Researcher: The binder covers a largely helical surface, plus one loop, of a mitochondrial import inner membrane translocase subunit from flowering plants.

The target sequence is: MATRDVDDSPELRRLLEQEKEQLMAKQMVSKLTSVCWDKCITSTPGSKLSPGETACLSNCSRRFLDMSTILTKRFKMQ

The starting 71-residue minibinder is: MSPEKLERILELVEEIRPEAEEAAEENGISEEVLERALEGYPIVHDSLVEERGATPLMVGAVLALVYAAID

Predicted starting complex, target first:
Amino acid sequence: MATRDVDDSPELRRLLEQEKEQLMAKQMVSKLTSVCWDKCITSTPGSKLSPGETACLSNCSRRFLDMSTILTKRFKMQ
Amino acid sequence: MSPEKLERILELVEEIRPEAEEAAEENGISEEVLERALEGYPIVHDSLVEERGATPLMVGAVLALVYAAID
Repeated sequence: MATRDVDDSPELRRLLEQEKEQLMAKQMVSKLTSVCWDKCITSTPGSKLSPGETACLSNCSRRFLDMSTILTKRFKMQ
Repeated sequence: MSPEKLERILELVEEIRPEAEEAAEENGISEEVLERALEGYPIVHDSLVEERGATPLMVGAVLALVYAAID
């Protein structure tokens, strides 16, 4: 009987690490989107973003990504 | 998130996809950025649509801006 659930496969480990990285990026996007929405979108607008809302969202996103990158590099434990 | 809820959210993405593709073309947003935004839609659906009353198309537009900034 062959039940292969936990094998030390380099290919499987690589795929799991890629999935973890993608999950972390998606969680960062979720947080970034929520924060910037609350700062830049004050009501339920129509189907389009105004030029002001677009600029606010772009600026907010850039600042958030810059801060996240700085913190990751400065507080990397190993 | 339940499998039934995820399935409904993915149906919403497919419903807005043609309009999102048209808007992306008009605004010079690449197909790659748009696809990443639509793939990310289920992650933010609850927080934006259910909690904040956003339309799915607005969520897609915001995600496209976010993914463009990441890239």

How do they meet?

Modeller: Binder helix 2 lies along target K26, S30, W37 and D38. Binder helix 3 covers hydrophobic target residues, including V29, L32, W37, L57 and L65, and the loop from P45 to L49. All structures and binding changes here are computed predictions, not measurements.

Researcher: Does the first trial, A54→E with I70→L, bind less well than the start?

Modeller: Yes, far less well in the prediction. Binder A54 originally rests against target W37, and binder I70 against target L65. The variant cannot be placed reliably. A charge beside the tryptophan may be unfavorable, but either replacement could be responsible.

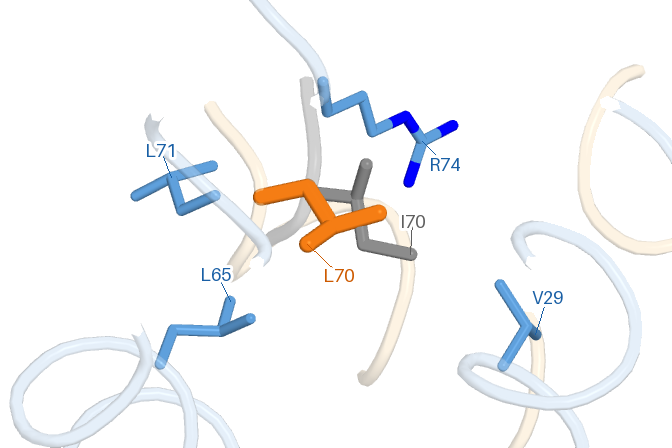
I70→L near target V29 and L65, with the old side chain gray, the new one orange and target residues blue. Each close-up shows one of several predicted models, with close polar atoms joined by dashes; the text counts only contacts that most of the models share.

Researcher: Is R52→K with A54→L tighter or looser?

Modeller: Much looser, as modelled, with no dependable binding position. Binder R52 lies against target W37 and forms a salt bridge with D38. Lysine keeps the charge but lacks arginine's flat end, while leucine may crowd the binder loop beside target W37.

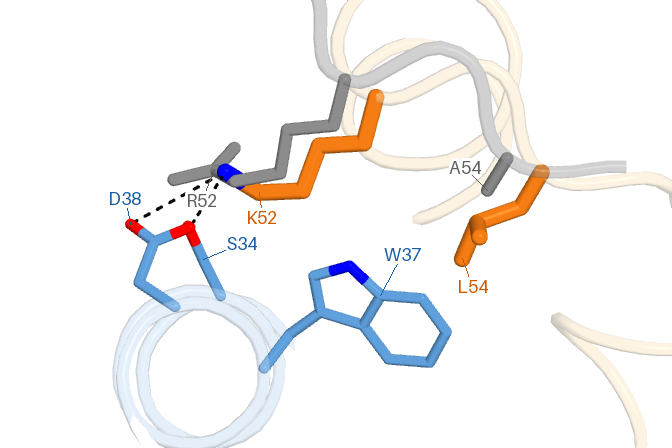
R52→K and A54→L beside target S34, W37 and D38.

Researcher: Does A54→V with I70→R sacrifice binding strength?

Modeller: Yes, predicted strength falls sharply, and the new contacts are uncertain. Valine adds bulk near target W37, and arginine brings charge toward target L65. Each larger residue at binder position 54 accompanies a large loss, suggesting limited room, though none is tested alone.

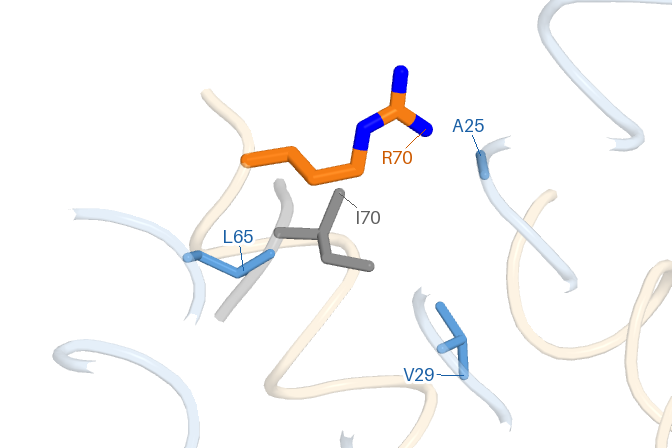
I70→R with target A25, V29 and L65.

Researcher: Where does R52→Q with L65→V stand?

Modeller: Behind the start in predicted binding, without a trustworthy arrangement. Glutamine cannot keep the salt bridge to target D38, and valine may be too short to reach target T54 and L57 as binder L65 does.

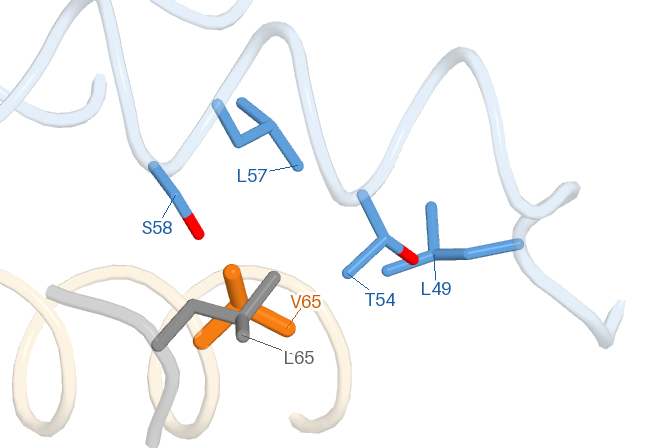
Binder L65→V among target L49, T54, L57 and S58.

Researcher: Does Y67→F bind less well?

Modeller: No, it is predicted to bind about as well. Either ring touches target V29, so the hydroxyl seems dispensable. The start remains the best design so far.

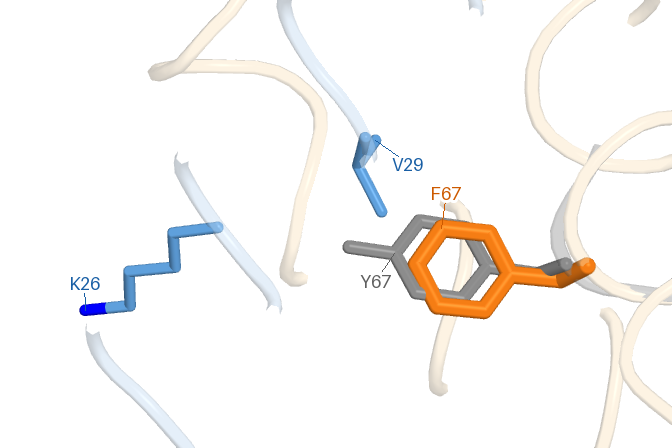
Y67→F beside target K26 and V29.

Researcher: Does L12→I with I70→M tighten or loosen binding?

Modeller: It tightens predicted binding, and both replacements carry forward. Binder position 12, in helix 1, has no steady target contact either way. Binder M70 keeps target L65 and also reaches V29. Its longer, flexible side chain plausibly spans that hydrophobic patch, though the trial does not separate the replacements.

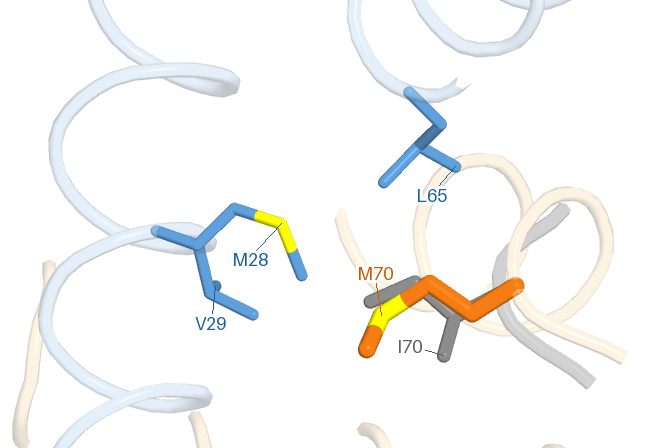
I70→M with target M28, V29 and L65.

Researcher: Does S47→Q with L63→I cost any strength?

Modeller: No, computed strength improves, and both join the best design so far. Binder S47 only grazes target S34, whereas Q47 hydrogen-bonds to the side chain and backbone of target S30. Binder position 63 still just brushes target V29 and T33. Binder I43 also gains target V29, and binder R52 a hydrogen bond to target S34. Glutamine's reach may help, but isoleucine could contribute too.

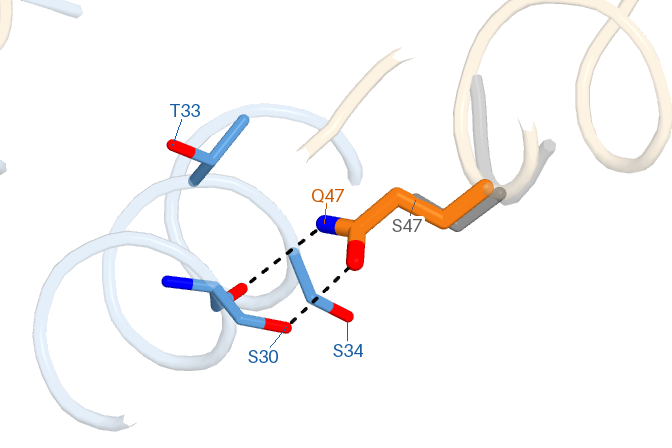
Binder S47→Q beside target S30, T33 and S34.

Researcher: Where does R52→W with A69→M stand against that design?

Modeller: Far behind in the prediction, with no clear docking position. Tryptophan cannot reproduce binder R52's salt bridge to target D38, and methionine may be too large where binder A69 meets target S61.

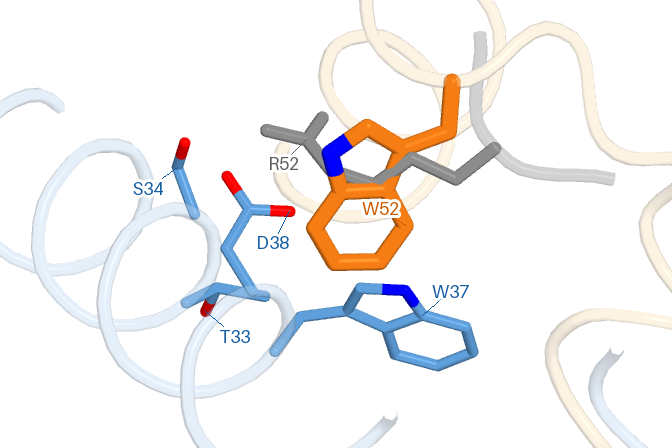
R52→W, laid onto the earlier design's pose, with target S34, W37 and D38.

Researcher: Does R52→V alone weaken binding?

Modeller: Yes, predicted binding is far weaker and the placement unreliable. This isolates binder R52, which touches target W37, hydrogen-bonds to S34 and pairs with D38. Short, uncharged valine presumably cannot serve that mixed aromatic and polar patch.

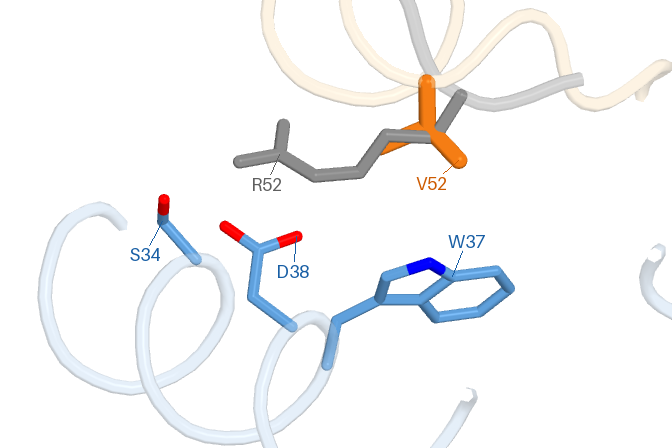
R52→V, overlaid on the earlier design's pose, near target S34, W37 and D38.

Researcher: Is V44→F tighter or looser?

Modeller: Far looser, as computed. Binder V44 sits against target T33 in the best design so far. A phenyl ring may force the helices apart, although the variant's geometry is too uncertain to confirm that.

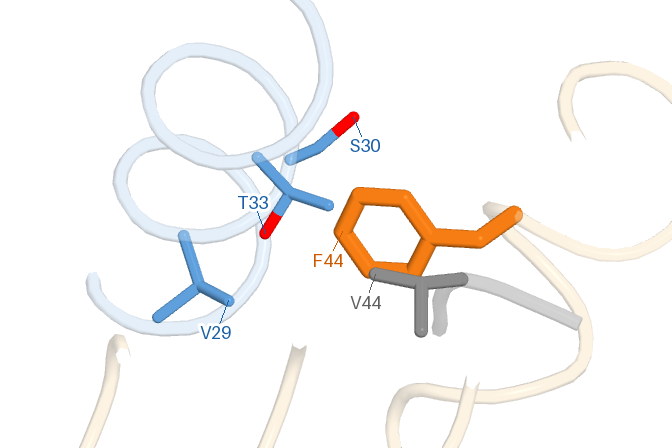
V44→F next to target V29, S30 and T33.

Researcher: Does L65→R with Y67→F sacrifice strength?

Modeller: Yes, modelled strength drops. Binder R65 keeps target T54 but loses L57, and binder M58 loses target K48. Binder F67 still meets target V29. Since Y67→F alone is neutral in the starting design, the likelier cause is arginine's charge at a hydrophobic contact.

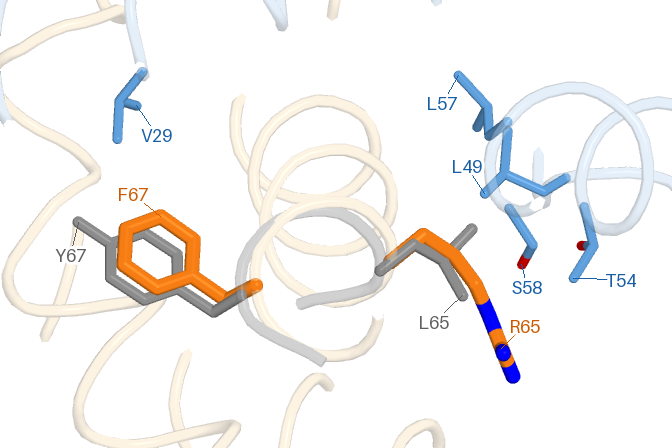
Binder L65→R and Y67→F with target V29, T54 and L57.

Researcher: Where does M58→A stand?

Modeller: About level in predicted binding, and it is not kept. Binder M58 lies across target W37, G46, K48 and L49, while alanine only skims that area. Binder L57 gains contact with target S47, which may compensate.

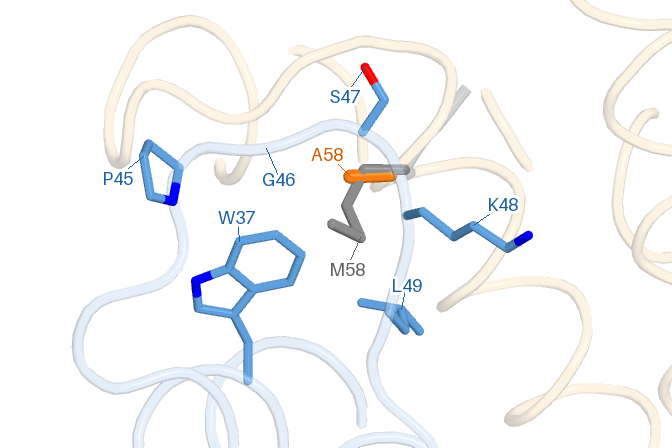
M58→A beside target W37 and the loop from P45 to L49.

Researcher: Does M58→Y bind less well?

Modeller: No, about equally well by prediction, so methionine stays. Tyrosine keeps the same partners, adds target I41 and P45, and hydrogen-bonds to target E53. The contacts do not explain why this brings no gain.

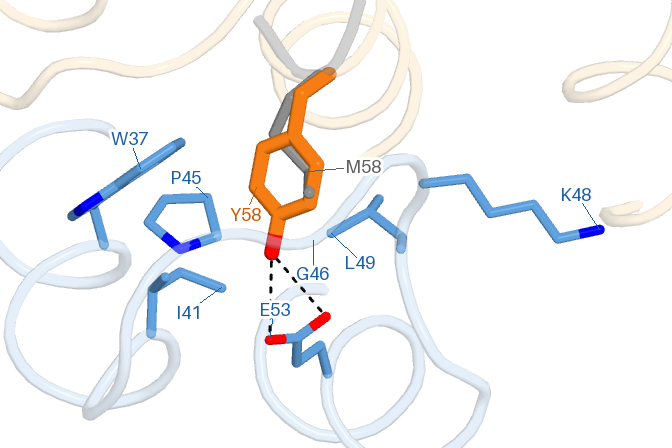
M58→Y among target W37, I41, P45, L49 and E53.

Researcher: Is A23→F a tighter or a looser binder?

Modeller: Tighter, as modelled, and it becomes the best design so far. Binder A23 has no lasting target contact, but phenylalanine reaches from helix 1 to target L49, probably burying more of that hydrophobic loop residue.

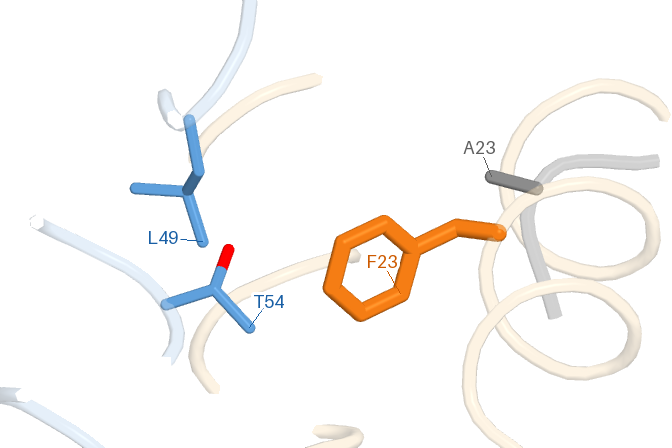
A23→F near target L49 and T54.

Researcher: Does Q47→A with M58→Q give up strength?

Modeller: Yes, predicted strength falls. Alanine loses the hydrogen bonds to target S30. Binder Q58 stays on the target loop and bonds to the backbone of G46, but binder F23 loses target L49, and binder I43 loses target V29 and S30. The tolerance of binder position 58 points toward Q47→A, without clearing M58→Q.

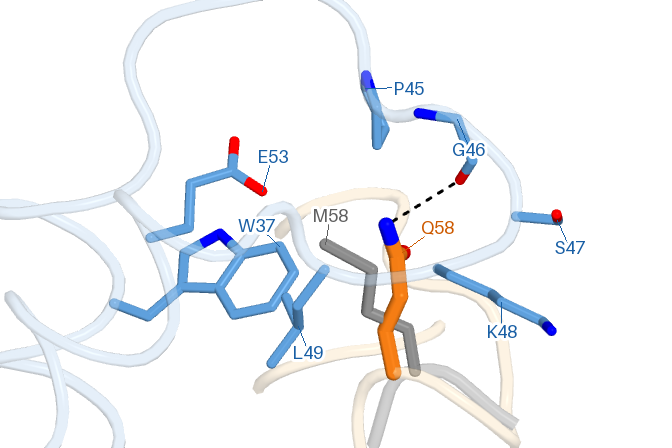
M58→Q with target W37, G46, S47, K48 and L49.

Researcher: Where does I43→E stand?

Modeller: Far behind in predicted binding. Glutamate forms a salt bridge with target K26 but gives up isoleucine's contacts with V29 and S30. Binder Q47 also loses its bond to the target S30 backbone, binder R52 its packing against target S34, and binder M58 its contact with target K48. The charge pair apparently cannot repay the lost fit.

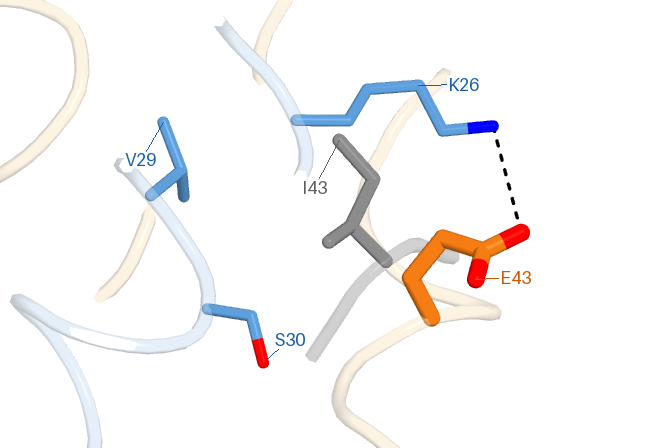
I43→E beside target K26, V29 and S30.

Researcher: Which design ranks highest overall?

Modeller: The one carrying L12→I, A23→F, S47→Q, L63→I and I70→M. It is predicted to bind far better than the start, with a confidently modelled interface.

Its sequence is: MSPEKLERILEIVEEIRPEAEEFAEENGISEEVLERALEGYPIVHDQLVEERGATPLMVGAVIALVYAAMD

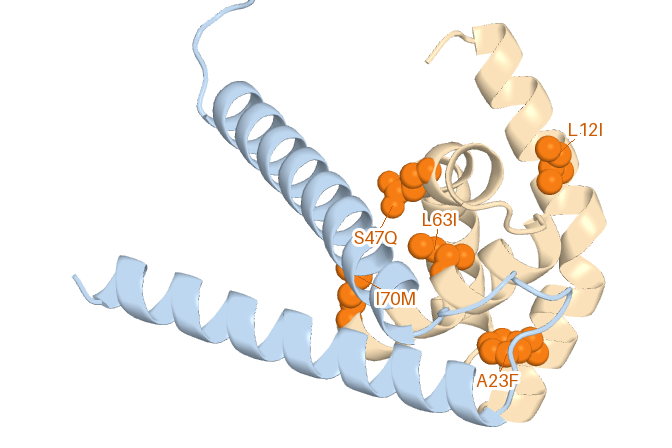
The whole final complex, with the target pale blue, the binder pale orange and side chains that differ from the start as orange spheres.

Researcher: What does this target want from a binder?

Modeller: The predictions favor broad hydrophobic coverage with well-placed polar contacts. Single replacements best support three binder residues: arginine at 52 against target S34, W37 and D38, hydrophobic isoleucine at 43 against target K26 and V29, and phenylalanine at 23 against target L49. Paired replacements suggest glutamine at binder 47 for target S30, methionine at binder 70 for target V29 and L65, and leucine at binder 65 for target L57.

The predictions also favor keeping binder 44 small, and probably 54. Binder 58 accepts alanine, methionine or tyrosine, and 67 takes tyrosine or phenylalanine. They argue against replacing binder R52, adding bulk where the chains already meet closely, and trading hydrophobic packing for a charge, even one that forms a salt bridge.